Substitutions in a minibinder against a putative beta-lysine N-acetyltransferase

The starting design is a 79-residue minibinder that lays two helices across a surface made mostly of strands. Its target is a putative beta-lysine N-acetyltransferase from Clostridium grantii, possibly a single domain of it. All structures and binding effects described here are computed, and none has been measured.

Target sequence: MCEVYKKVFETYHFPIFNEDYIEKTMNQNLIYFSIKNKEKIVSLSSTEMDYTSKSVEMTDFATLSEYRGKGFSVFLLNKMEEEMRQKNFHVAYTIARAVSYGMNITFSKLNYKYAGTLINNTNISGDLESMNVWYKILD

Starting design: SSRRSRAERKLRLAIQVAMRIWQKLTRRRRREREDRFGEEDKDDEEERRYTRQFFLQLLQIFFRMLSDAIEEFLQEEED

Modelled complex:
């Protein structure tokens, strides 16, 4: 049984995203974070939590192209870390596409440590892509 | 001492993270293989080579994380 929790942070005074939109997700270890502009979600991400190891994957980052370069991923990652510390998670990590300049910079800016690269690891899209693994101990 | 205990905790956490990454990516890789090939289309030699390379890459990540934890421990010893 999975539960999905939503956290929405508005920078332009718009309503919080309703939990009903993700009721069909059977994953109980997810919290979604989003930024809205005038009822439109312009940036989002999620925490995929493992309560047994108290580890969390910072994942599913997406920002609309016209809203990129405004620091939204960094803002979301900060809020995700704050939430995970409050829930007593001890380590955060991500698996980011090596070619995603913005994602790797975002994690570097928040002092994640580079752990290695999975060379030519296939994505669901069918192309071979290398993935960087970043991690951070949450004290 | 508390420094040794803290460093041991960080090492334990690094091991746990590496195991979680292994489990997650192994499950994802099996799903992708089933979608592309099916059971009858599995190539023994190519699959063995890919699995071996994937495992070795995860092992490198684990040792990098372990090395970082040890380095942090040694720095705390100097303080």
């Amino acid at each position: 049984m999975c539960e999905v929790y939503k956290k929405v942070f508005e920078t332009y005074h718009f309503p919080i995203f309703n939990e009903d939109y993700i009721e069909k997700t059977m994953n109980q270890n997810l919290i979604y974070f989003s930024i809205k502009n005038k009822e439109k979600i312009v940036s989002l991400s999620s925490t995929e939590m493992d309560y047994t190891s108290k580890s969390v994957e910072m994942t599913d980052f997406a920002t609309l192209s016209e809203y990129r370069g405004k620091g939204f991923s960094v803002f979301l990652l900060n809020k995700m870390e704050e939430e995970m510390r409050q829930k007593n998670f001890h380590v955060a990590y991500t698996i980011a596409r090596a070619v995603s300049y913005g994602m790797n910079i975002t994690f570097s800016k928040l002092n994640y440590k580079y752990a290695g690269t999975l060379i030519n690891n296939t994505n669901i899209s069918g192309d071979l892509e290398s993935m960087n693994v970043w991690y951070k101990i949450l004290d | 001492s508390s420094r040794r205990s803290r460093a041991e905790r960080k090492l334990r956490l690094a091991i746990q993270v590496a195991m979680r990454i292994w489990q997650k990516l192994t499950r994802r890789r099996r799903r992708e293989r089933e979608d592309r090939f099916g059971e009858e289309d599995k190539d023994d030699e190519e699959e063995r080579r890919y699995t071996r390379q994937f495992f070795l890459q995860l092992l490198q990540i684990f040792f990098r994380m372990l090395s970082d934890a040890i380095e942090e421990f040694l720095q705390e010893e100097e303080d």

On binder helix 1, R20 forms a salt bridge with target D50, K24 pairs with target E48 and E57, and I21 rests on target Y93. On helix 2, I61 lies over target A115, G116, L118 and V133, while D68 hydrogen-bonds to target Y135. Each round alters the parent, meaning the best binder design so far.

1. Q57→D and E72→W both lie on helix 2. Q57 contacts target L118 and hydrogen-bonds to the I119 backbone, while E72 grazes target K113. As a result of the pair, predicted affinity is gained, and both are carried forward. D57 keeps the backbone bond and adds target T117, and W72 covers target K113, Y135 and I137. The broad indole may bury more surface, but neither substitution is tested alone.

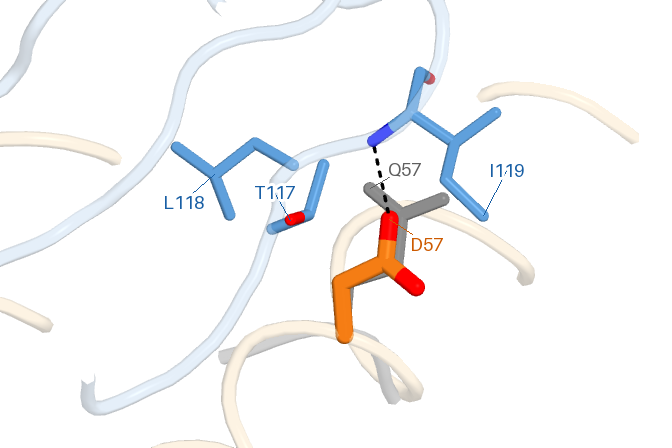
Q57→D beside target T117, L118 and I119, with the old side chain gray, the new one orange and target residues blue. Dashes in these pictures mark polar contacts in a single prediction; only those that persist from model to model count as bonds in the text.

2. E32→S shortens a helix 1 residue that leans on target T122. The binder is predicted to bind about as before, and the parent stays. S32 only brushes that threonine, suggesting that the glutamate's contact contributes little.

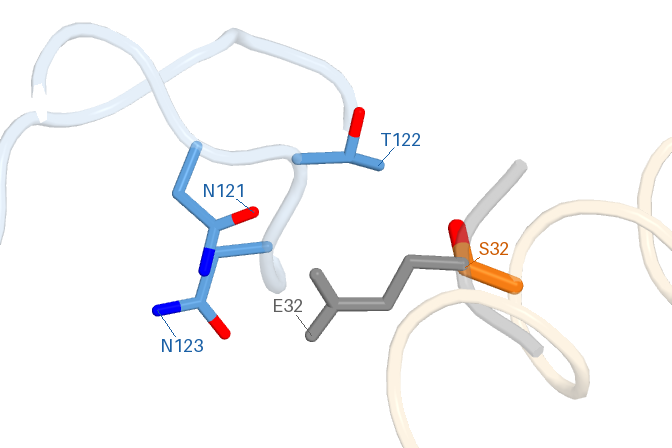
E32→S beside target N121, T122 and N123.

3. R29→F replaces a helix 1 arginine that just reaches target N121. Built into the parent, it tightens modelled binding and is kept. F29 makes equally little contact, but binder R28 and Y50 gain hydrogen bonds to target N121, and R28 also meets target I95. The benefit may therefore be indirect, through better placement of other side chains.

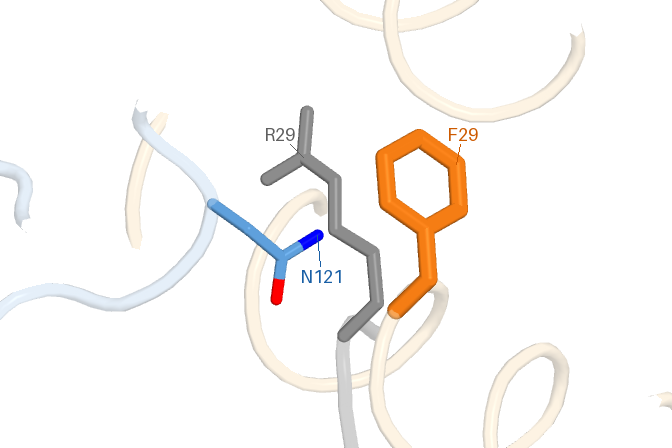
R29→F beside target N121.

4. D57→H alters the aspartate that lies along target T117, L118 and I119 and bonds to the I119 backbone. Predicted affinity falls as a result, so D57 stays. H57 loses the backbone bond and the contact with target T117, while binder R28 loses its bonds to target N121 and T122. The ring probably fits this backbone site poorly.

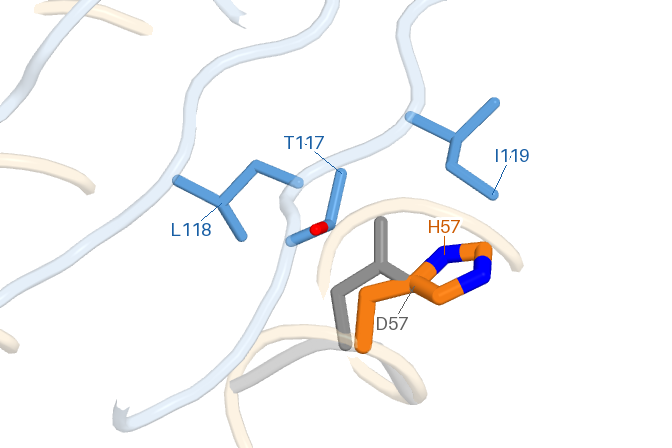
D57→H beside target T117, L118 and I119.

5. M65→I changes a helix 2 residue seated on target A115 and Y135. The binder is expected to bind much as before, and M65 remains in the parent. I65 touches the same residues, so either nonpolar side chain appears to suit this patch.

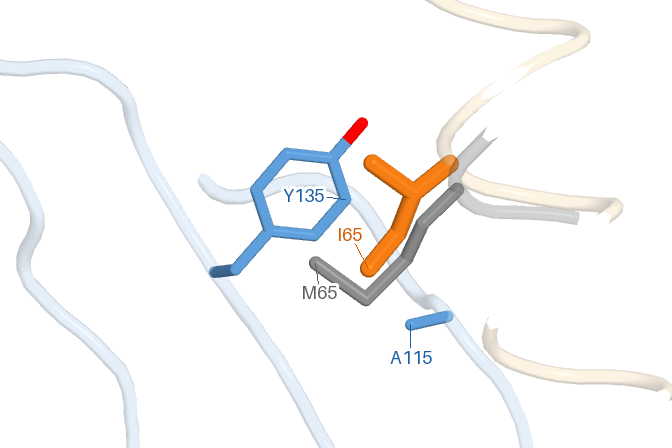
M65→I beside target A115 and Y135.

6. L13→F and R36→K on helix 1 accompany D57→S. L13 touches target H90 and I137, R36 touches target L128, and D57 lies along target T117 to I119. Together they loosen predicted binding and are dropped. The pose shifts: F13 loses target I137, K36 moves to target I124, and S57 retains only its backbone bond. Binder R28 and Y50 also lose hydrogen bonds, but no single substitution can be blamed.

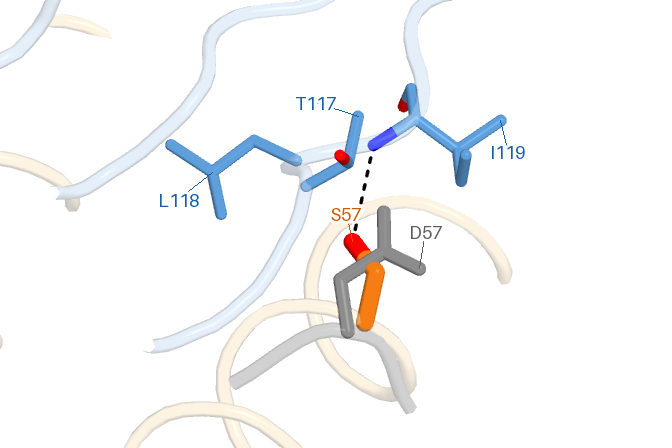
D57→S beside target T117, L118 and I119.

7. D57→N removes the charge from the residue bonded to the target I119 backbone. Computed affinity is neither clearly gained nor lost, and the parent is unchanged. N57 keeps that bond and its packing against target L118 and I119, losing only T117. Shape and hydrogen bonding seem to matter more here than charge.

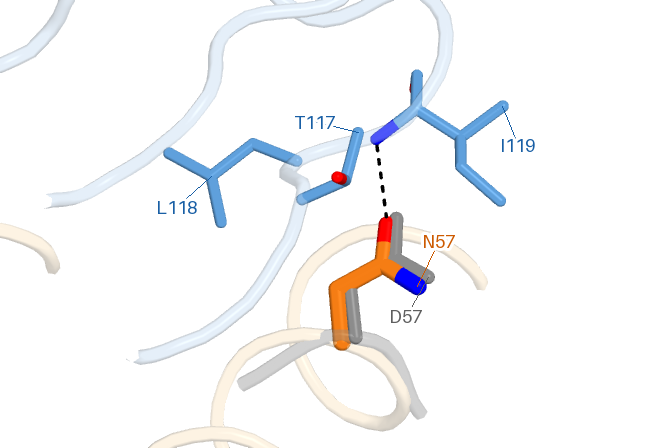
D57→N beside target T117, L118 and I119.

8. I21→K changes the helix 1 residue resting on target Y93. The binder is now predicted to bind far less readily, and I21 stays. The variant cannot be placed reliably on the target, so its contacts are unknown. A plausible cause is the cost of burying a charge against a largely nonpolar surface.

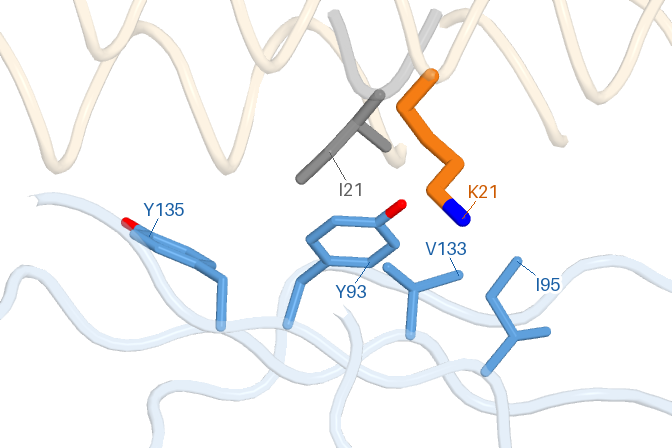
I21→K beside target Y93, I95, V133 and Y135.

9. V17→G removes a helix 1 side chain that sits against target V91. Introduced into the parent, it tightens predicted binding and is carried forward. G17 hardly reaches that valine, and glycine usually destabilizes helices. The extra room might let the helix settle, but the contacts do not explain the gain.

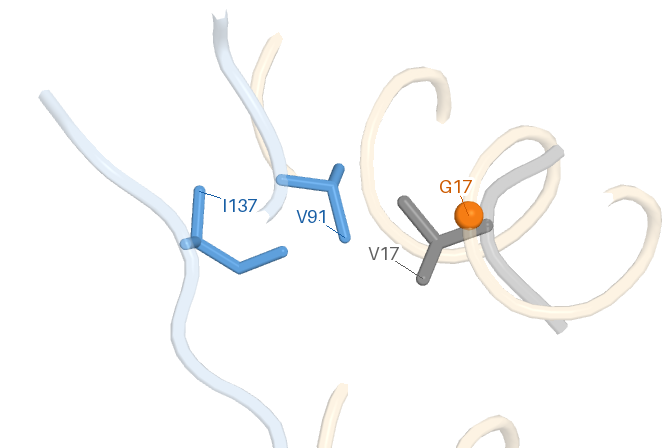
V17→G beside target V91 and I137.

10. D68→N alters the helix 2 residue hydrogen-bonded to target Y135. Predicted affinity stays about level, and the parent keeps D68. N68 preserves the bond, suggesting that the tyrosine is served as well by a neutral partner as by a charged one.

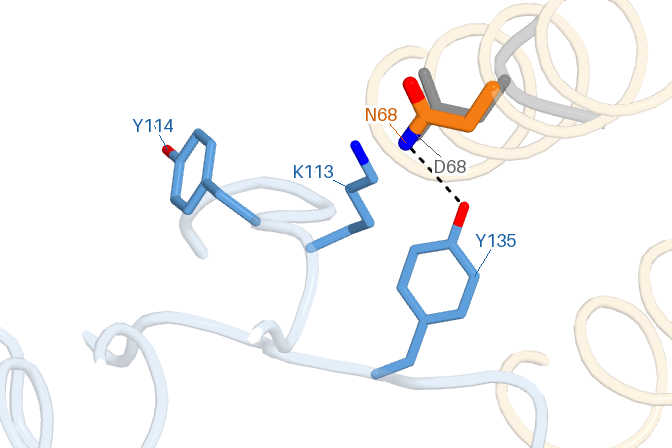
D68→N beside target K113, Y114 and Y135.

11. L13→F is paired with I61→M. L13 touches target H90, and I61 covers target A115, G116, L118 and V133. The binder is now expected to bind less readily, and neither is kept. Both new side chains retain the old partners, while binder R64 gains a bond to the target A115 backbone and binder E32 leaves target T122. These contacts neither explain the loss nor single out a substitution.

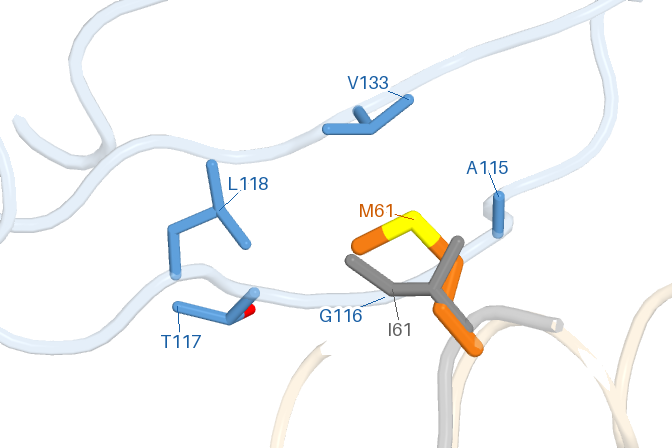
I61→M beside target A115, G116, T117, L118 and V133.

12. I21→T exchanges the isoleucine on target Y93 for a smaller, polar residue with similar branching. Placed in the parent, it greatly loosens modelled binding and is discarded. T21 still meets the tyrosine, but binder Q53 and D57 lose packing against target I119, and binder M65 leaves target A115. With round 8, this suggests that nonpolar bulk at position 21 helps seat both helices.

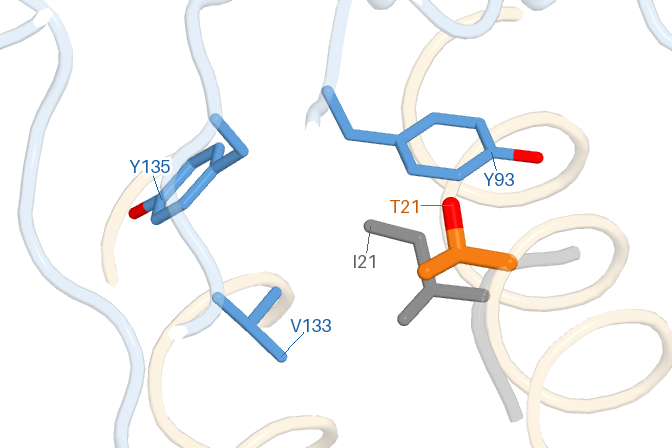
I21→T beside target Y93, V133 and Y135.

13. I61→S changes the residue spanning target A115, G116, L118 and V133. As a result, much predicted affinity is lost, and I61 stays. S61 hydrogen-bonds to the target A115 backbone but gives up the packing, and binder F54 parts from target L118. The new bond apparently cannot replace the buried nonpolar surface.

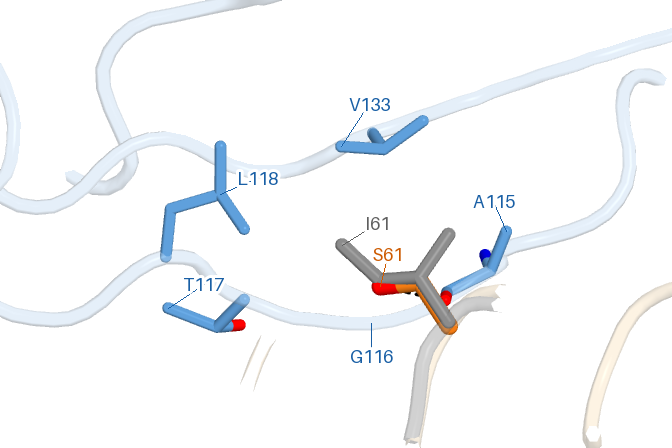
I61→S beside target A115, G116, T117, L118 and V133.

14. A14→R lengthens a helix 1 residue next to target I137. The binder is now predicted to bind more readily and becomes the parent. R14 keeps that contact, while binder K10 reaches target H90 and binder L13 reaches target K54, although binder M65 loses target A115. The arginine's aliphatic stem may cover the isoleucine better while its charge remains in solvent.

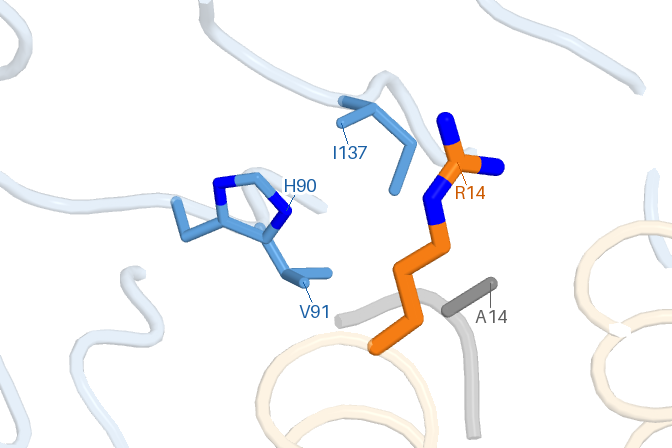
A14→R beside target H90, V91 and I137.

15. R20→T, D57→L and D68→A are made together. R20 forms the salt bridge with target D50, and the two aspartates bond to the target I119 backbone and Y135, respectively. The combination sharply loosens predicted binding and is dropped. No dependable bound arrangement emerges. Removing these polar links at once is a likely cause, though their separate shares are unknown.

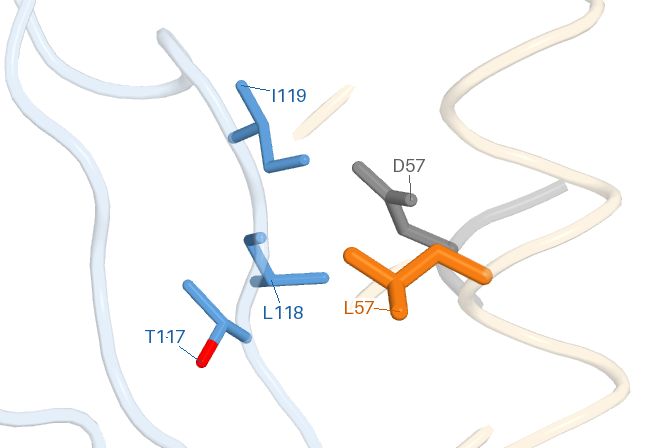
D57→L beside target T117, L118 and I119.

16. Q16→A, M65→I and D79→Q are combined. Q16 on helix 1 skims target T52 and S53, M65 touches target Y135, and the terminal D79 has no stable partner. Predicted affinity is gained, and all three are kept. A16 settles against target S53, I65 reaches target A115 as well as Y135, and Q79 remains unengaged. Closer packing may help, but credit cannot be assigned, and M65→I alone made little difference in an earlier parent.

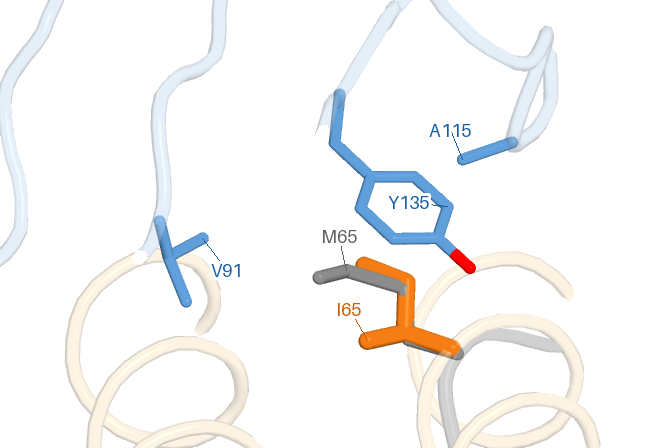
M65→I beside target V91, A115 and Y135.

The round 16 design is the best overall, with a confidently modelled interface and far better predicted binding than the start. It carries A14→R, Q16→A, V17→G, R29→F, Q57→D, M65→I, E72→W and D79→Q.

Final design: SSRRSRAERKLRLRIAGAMRIWQKLTRRFRREREDRFGEEDKDDEEERRYTRQFFLDLLQIFFRILSDAIEWFLQEEEQ

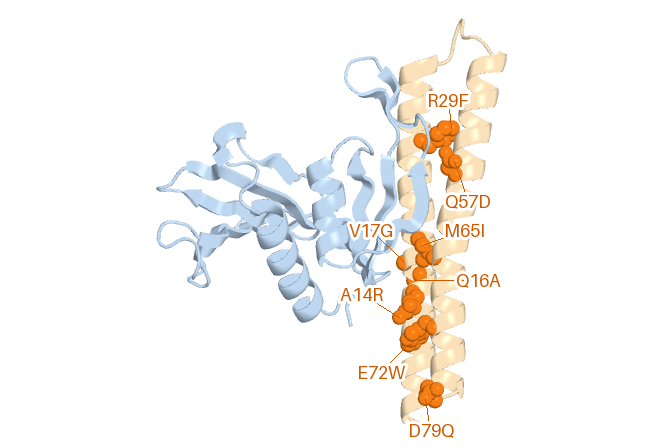
The final complex, with the target pale blue, the binder pale orange and side chains that differ from the start shown as orange spheres.

The predictions favor a binder anchored by isoleucines at position 21, on target Y93, and position 61, over target A115, G116, L118 and V133. Nonpolar residues at binder positions 25, 54 and 65 extend this core. Position 57 suits aspartate or asparagine, which pack while bonding to the target I119 backbone, and position 68 accepts either as a partner for target Y135. Binder R20 and K24 face the acidic target residues D50, E48 and E57, although neither is tested alone.

The predictions also favor arginine at binder position 14, glycine at 17 and phenylalanine at 29, for less certain reasons. They disfavor polar or charged side chains at 21, serine at 61, histidine at 57, both combinations containing phenylalanine at 13, and removing the polar links at 20, 57 and 68 together.